Swaps in a nanobody against archaeal ribonuclease P protein component 1

The starting design was a 118-residue nanobody that sat against archaeal ribonuclease P protein component 1 using CDR2, CDR3 and part of its framework. Structures and outcomes alike were computed, with each reported effect resting on a prediction of the interface and none on a measurement.

Target sequence: MTADILRHELIGLEIEVVTSPNSSLVGIKGKIIDETRNTLRIQGRGKVLTIMKNAIVFRASIGGRIVEIDGSSIMGRPEDRIKK

Starting nanobody, numbered sequentially along the chain: QVQLVESGGGLVQAGGSLRLSCVVSGSIDGSYMLGWYRQAPGKQRELVAAIYSTGQTDYVDSVKGRFTISKDNAKKTVYLQMNSLKPEDTADYFCNLEILDDTAPDVWGQGTQVTVSS

Backbone model:
């Protein structure tokens, strides 16, 4: 699961931003509904937010475990990441 | 309501520089992110740089060290200084305002074209 996070489809995960150099992002919660090369699109409370992957460390539940993911480790197109 | 108008695009040779401006009209309440996106022909629009209401900034790796986003609150203007331009930076550049509360819609500008020739 840990090495597998880089190969895991992120869409559908419920997440919370736990660390960011940009304090306005800390505490944002929602479901990942889309992923691009450099961004995640997060469905929050009534709107979709676009957040740079490398701007956050976020918490997600994967396989019944809570993991922290450094968004910089998932930069790049999801299809390229998942193939590896 | 809030409107965004971009300017400063043009044709420039590789290695050159451009400064894009995004003038914000209207009032912004609350926390926000103002981002520069780019879209090359046939590609998805991508966020490349962001500045937050706090003044903090973020960049994607491909532009770090070359692009600088900044804001002038008195002029209600956000800038993107683009140095060491490469042909792969060729795109339409858009500014976007994302209000970080749950109810406010995003605002987009109309875009400004940047063409970098080799």
């Amino acid at each position: 699961m840990t090495a597998d996070i880089l190969r895991h489809e992120l869409i559908g995960l419920e997440i919370e931003v736990v660390t960011s150099p940009n304090s306005s992002l800390v505490g944002i919660k929602g479901k990942i509904i889309d992923e691009t090369r450099n961004t995640l699109r997060i469905q929050g409370r009534g709107k979709v937010l676009t957040i740079m992957k490398n701007a956050i460390v976020f918490r997600a539940s994967i396989g019944g475990r809570i993991v922290e993911i450094d968004g910089s480790s998932i930069m790049g197109r999801p299809e390229d990441r998942i193939k590896k | 309501q809030v409107q965004l108008v971009e300017s400063g695009g043009g044709l420039v040779q590789a290695g050159g520089s451009l400064r894009l401006s995004c003038v914000v009209s209207g009032s912004i309440d609350g926390s926000y992110m103002l981002g520069w996106y780019r879209q090359a022909p046939g590609k998805q629009r991508e966020l490349v740089a962001a500045i937050y209401s706090t003044g903090q900034t973020d960049y994607v790796d491909s532009v770090k060290g070359r692009f600088t986003i900044s804001k002038d609150n008195a002029k209600k203007t956000v800038y993107l200084q683009m140095n060491s331009l490469k042909p792969e930076d060729t795109a339409d550049y858009f500014c976007n305002l994302e209000i970080l509360d749950d109810t406010a819609p995003d605002v987009w500008g109309q875009g400004t074209q940047v063409t970098v020739s080799s």

In CDR2, Y52 packed against target N22 and L25, Q56 and D58 hydrogen-bonded around target P21 to S23, and the Y59 backbone bonded to target N54. CDR3 lay along the target strand from K47 to T50, held by backbone hydrogen bonds and a salt bridge from D106 to target K47. Framework residues E46, L47 and V60 covered target N38, T39 and M52. Each step below was compared with the parent sequence, meaning the best design up to that point.

Swapping M to Q at position 33 and E to V at position 98 was predicted to be favorable for binding. M33 in CDR1 had only grazed target T50, whereas Q33 bonded to its backbone and packed against target L49. In CDR3, V98 gave up the glutamate's bond to the T50 backbone and rested on target K47 and L49. The glutamine may have taken over the polar role while valine supplied a nonpolar surface, though neither swap was tested alone. This variant became the parent sequence.

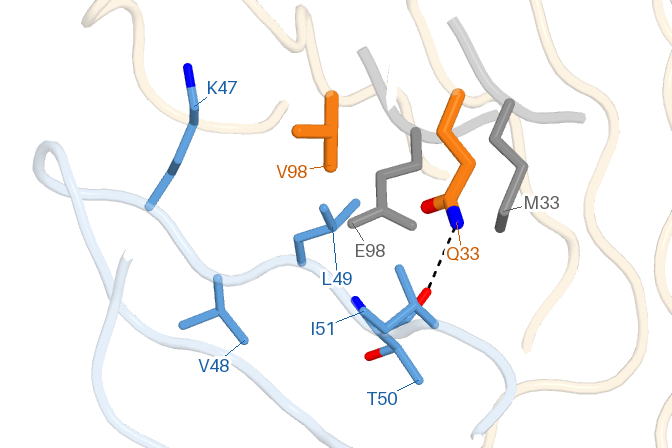
M33Q and E98V beside target K47 to I51, with old side chains gray, new ones orange and target residues blue. Only one of the repeated predictions is pictured each time, with dashes for its possible hydrogen bonds; the text goes by what most predictions agree on, which may be fewer bonds.

For T to E at position 54, the predicted advantage in binding went to the parent sequence. This CDR2 residue brushed target N22 and S24 as threonine, and S23 and S24 as glutamate. The swap may have brought a charge to the interface without a partner, but such faint contacts explain little.

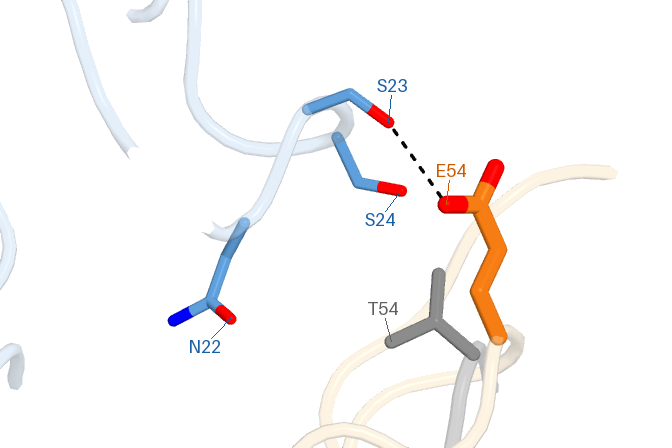
T54E near target N22, S23 and S24.

When Y to F at position 52 and V to E at position 98 were introduced, modelled binding was greatly weakened. Y52 had lain against target N22 and L25, and V98 against target K47 and L49. The variant could not be placed reliably, so the effect of losing the tyrosine hydroxyl could not be separated from that of restoring the charge.

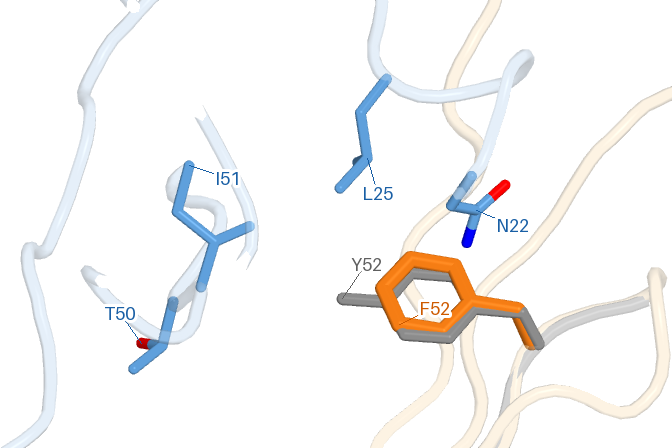
Y52F, laid onto the earlier design's pose, with target N22, L25, T50 and I51.

Swapping Q to S at position 56 was computed to be strongly unfavorable for binding. Q56 had packed against target N22, and with the shorter serine no dependable pose emerged. That left no new contacts to explain the drop in this parent sequence.

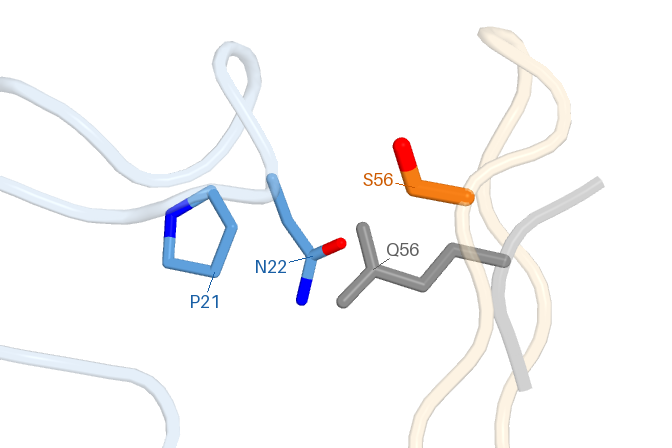
Q56S beside target P21 and N22.

Against Y to L at position 59, I to Y at position 99 and D to E at position 106, the parent sequence held a large predicted advantage. Position 59 still skimmed target M52, position 99 kept its backbone bond to target K47, and position 106 lost a light touch on K47 while staying near target V48. Nearby, binder D102 traded its backbone bond to K47 for packing. These small shifts did not account for so large a loss.

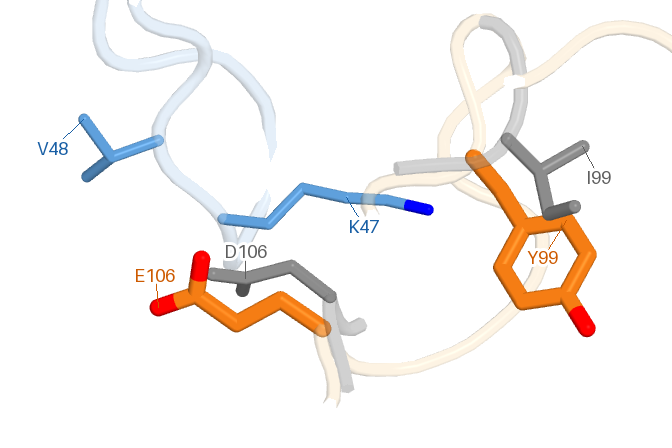
I99Y and D106E beside target K47 and V48.

When D to N at position 58 was introduced, predicted binding fell sharply. D58 in CDR2 had been resting on target M52. Asparagine keeps nearly the same shape without the charge, yet the variant had no trustworthy pose, and the cause remained unclear.

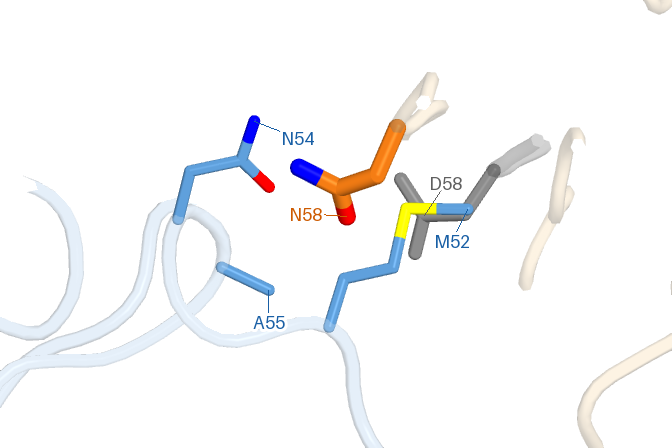
D58N near target M52, N54 and A55.

Swapping V to M at position 98 was favorable for predicted binding. Valine had packed against target K47 and L49, while methionine covered L49 and T50, and its longer, flexible nonpolar chain probably fitted this strand better. Elsewhere, binder T54 gained a hydrogen bond to target N22, the Y59 backbone regained its bond to target N54, and binder L47 shifted from target T50 to M52. Binder Q33 left target L49, and binder Y37 lost a bond to target T50. M98 was carried forward.

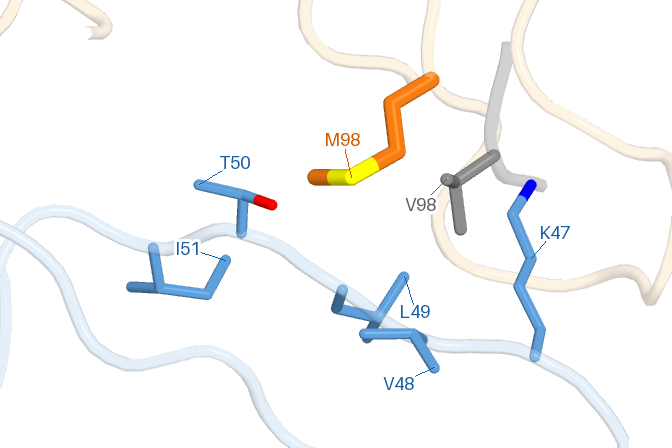
V98M along target K47 to I51.

Combining T to E at position 54 with Q to S at position 56 gave a tie with the parent sequence in predicted binding. E54 exchanged the threonine's bond to target N22 for bonds to target S23 and S24. S56 both packed against N22 and bonded to it, where glutamine had only packed, and binder D106 formed a salt bridge with target K47. Each swap had hurt alone in the earlier parent sequence, so their effects seemed to depend on the surrounding residues. Neither was kept at this step.

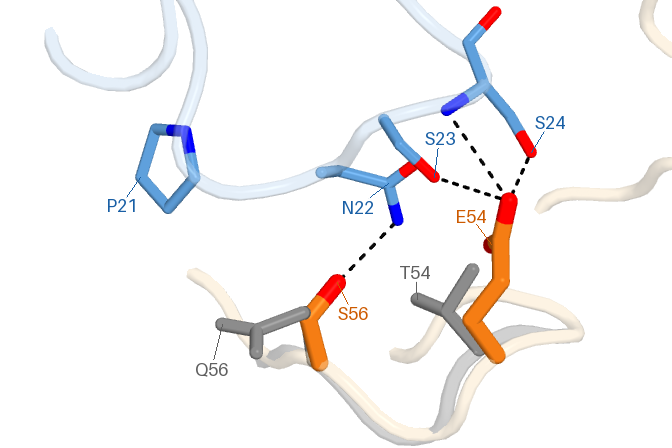
T54E and Q56S beside target P21 to S24.

When T to E at position 54 was paired with D to N at position 58, modelled binding was much weaker. T54 had bonded to target N22 and D58 had packed against target M52. The variant found no convincing pose, leaving the share of each swap unknown.

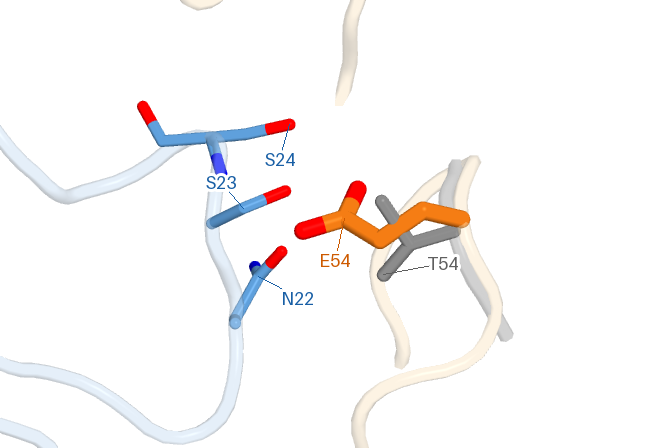
T54E, laid onto the earlier design's pose, with target N22, S23 and S24.

Swapping Q to S at position 56, T to S at position 57 and D to N at position 58 was predicted to favor binding. S56 added a hydrogen bond to its packing against target N22, apparently replacing the one binder T54 lost. S57 just reached N22, where threonine had made no steady contact. N58 kept target M52, added target A55 and bonded to target N54, while binder L100 settled against target S24. Small neutral polar residues may have suited these asparagine-bearing patches as a set, given that S56 and N58 had each fared badly alone in an earlier parent sequence. All three were carried forward.

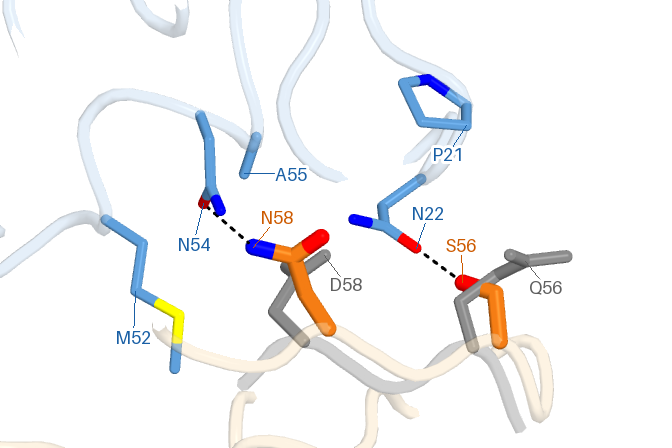
Q56S and D58N with target P21, N22, M52, N54 and A55.

Compared with N to I at position 58, Y to V at position 59 and I to Y at position 99, the parent sequence was far ahead in predicted binding. The nanobody took a different pose. I58 left target M52, N54 and A55 and only grazed target N22, while V59 lost the backbone bond to target N54. Y99 lost the backbone bond to target K47 and merely brushed target N38. Isoleucine cannot make the asparagine's side-chain hydrogen bond, which may have contributed.

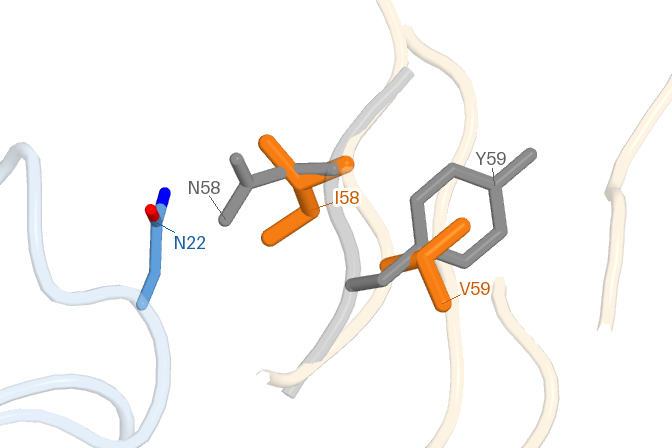
N58I and Y59V near target N22, with the old binder laid onto the new pose.

When T to W at position 54, S to N at position 56 and D to S at position 106 were introduced, computed binding dropped steeply. T54 had lightly touched target S23 and S24, S56 had bonded to target N22, and D106 had paired with target K47. No reliable pose remained. Added bulk in CDR2 and the missing negative charge were both plausible causes.

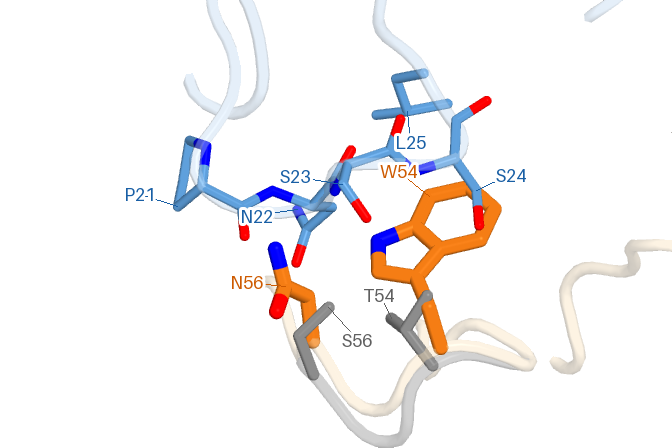
T54W and S56N, laid onto the earlier design's pose, with target P21 to L25.

Swapping S to Q at position 53, S to D at position 57 and N to S at position 58 was highly unfavorable for predicted binding. Positions 53 and 57 lost their faint contacts with target S24 and N22, respectively. S58 only skimmed target M52, N54 and A55, perhaps being too short to bond and pack as asparagine had. The unchanged S56 also lost its bond to target N22.

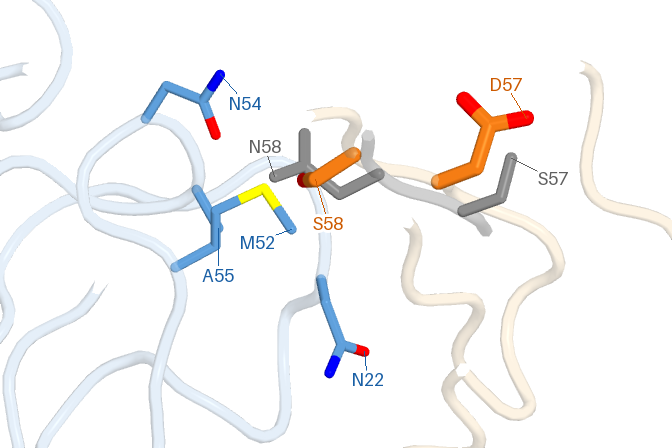
S57D and N58S with target N22, M52, N54 and A55.

With S to W at position 31, the predicted advantage lay with the parent sequence. The tryptophan in CDR1 packed against target S24, which serine had hardly reached, but binder D102 lost its salt bridge with target K47. A large ring against a small polar residue apparently did not repay that loss.

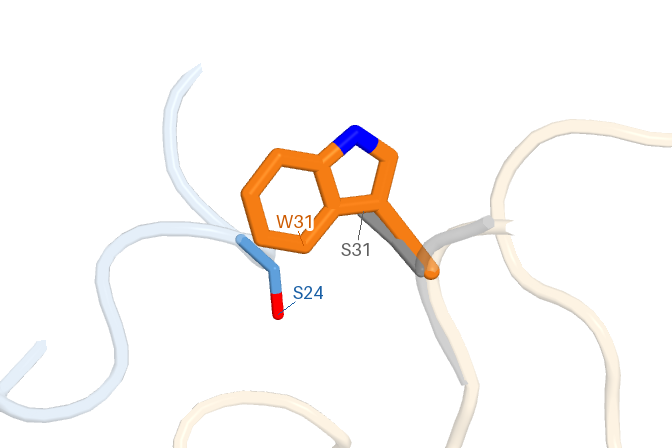
S31W beside target S24.

When Y to F at position 52, S to R at position 56 and M to E at position 98 were introduced, predicted binding was greatly weakened. F52 still packed against target N22 and L25, while R56 touched N22 without the serine's hydrogen bond. E98 kept target L49 and T50 and added a bond to the T50 backbone. Binder L100 left target S24, and the D102 salt bridge to target K47 disappeared. Charge beside the nonpolar target L49 may have been costly, though the swaps were not separated.

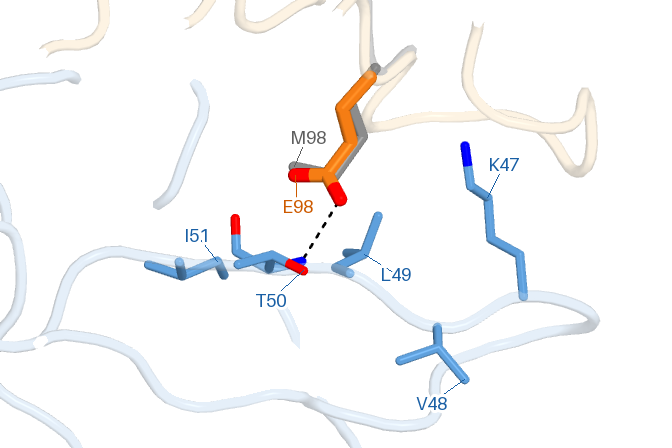
M98E along target K47 to I51.

Swapping S to R at position 56, N to D at position 58 and D to E at position 106 was predicted to be very unfavorable for binding. R56 lay against target P21 and N22 but lost the hydrogen bond. D58 lost the bond to target N54 and only grazed target M52 and A55. E106 gave up the salt bridge with target K47 and scarcely reached target R41, suggesting that the same charge on a longer side chain was no substitute. Binder T103 also came away from target G46.

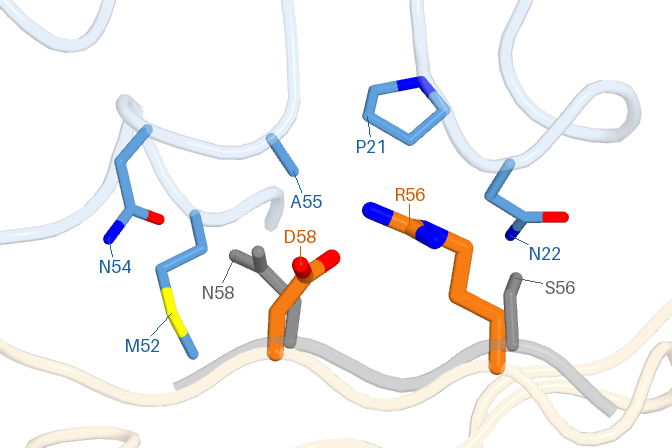
S56R and N58D with target P21, N22, M52, N54 and A55.

The best design overall carried Q33, S56, S57, N58 and M98. Its predicted binding was far better than that of the starting design, and its interface was modelled with confidence.

Final sequence: QVQLVESGGGLVQAGGSLRLSCVVSGSIDGSYQLGWYRQAPGKQRELVAAIYSTGSSNYVDSVKGRFTISKDNAKKTVYLQMNSLKPEDTADYFCNLMILDDTAPDVWGQGTQVTVSS

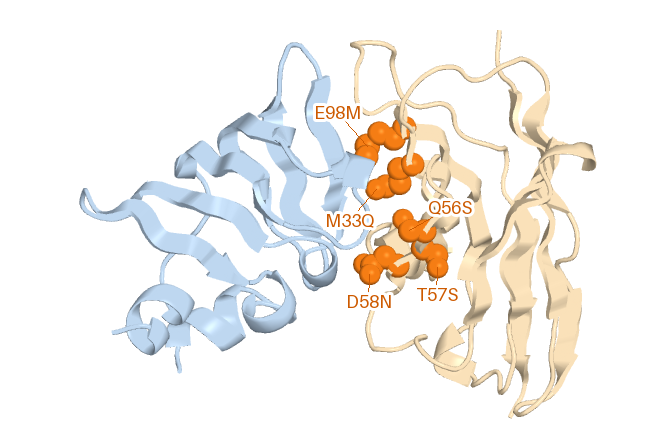
The final complex, with the target pale blue, the binder pale orange and side chains that differ from the start as orange spheres.

Along the target strand, the predictions favored a flexible nonpolar methionine at binder position 98 over target L49 and T50, with Q33 bonding to the T50 backbone. Target K47 was held by the short acidic side chains of D102 and D106 and by the backbones of I99 and A104. Around target N22 and L25 they favored the aromatic Y52, the nonpolar L100 and a small hydrogen-bonding S56. The neutral amide of N58 served target M52, N54 and A55, supported by the Y59 backbone and framework L47 and V60.

The predictions argued against tryptophan at position 31 and against adopting the swaps at 56 to 58 piecemeal, while glutamate at 54 never brought a gain. Variants with F52 and E98, with R56, with Y99, or with replacements for N58 or D106 all fared much worse, although each of these was tested only alongside other swaps.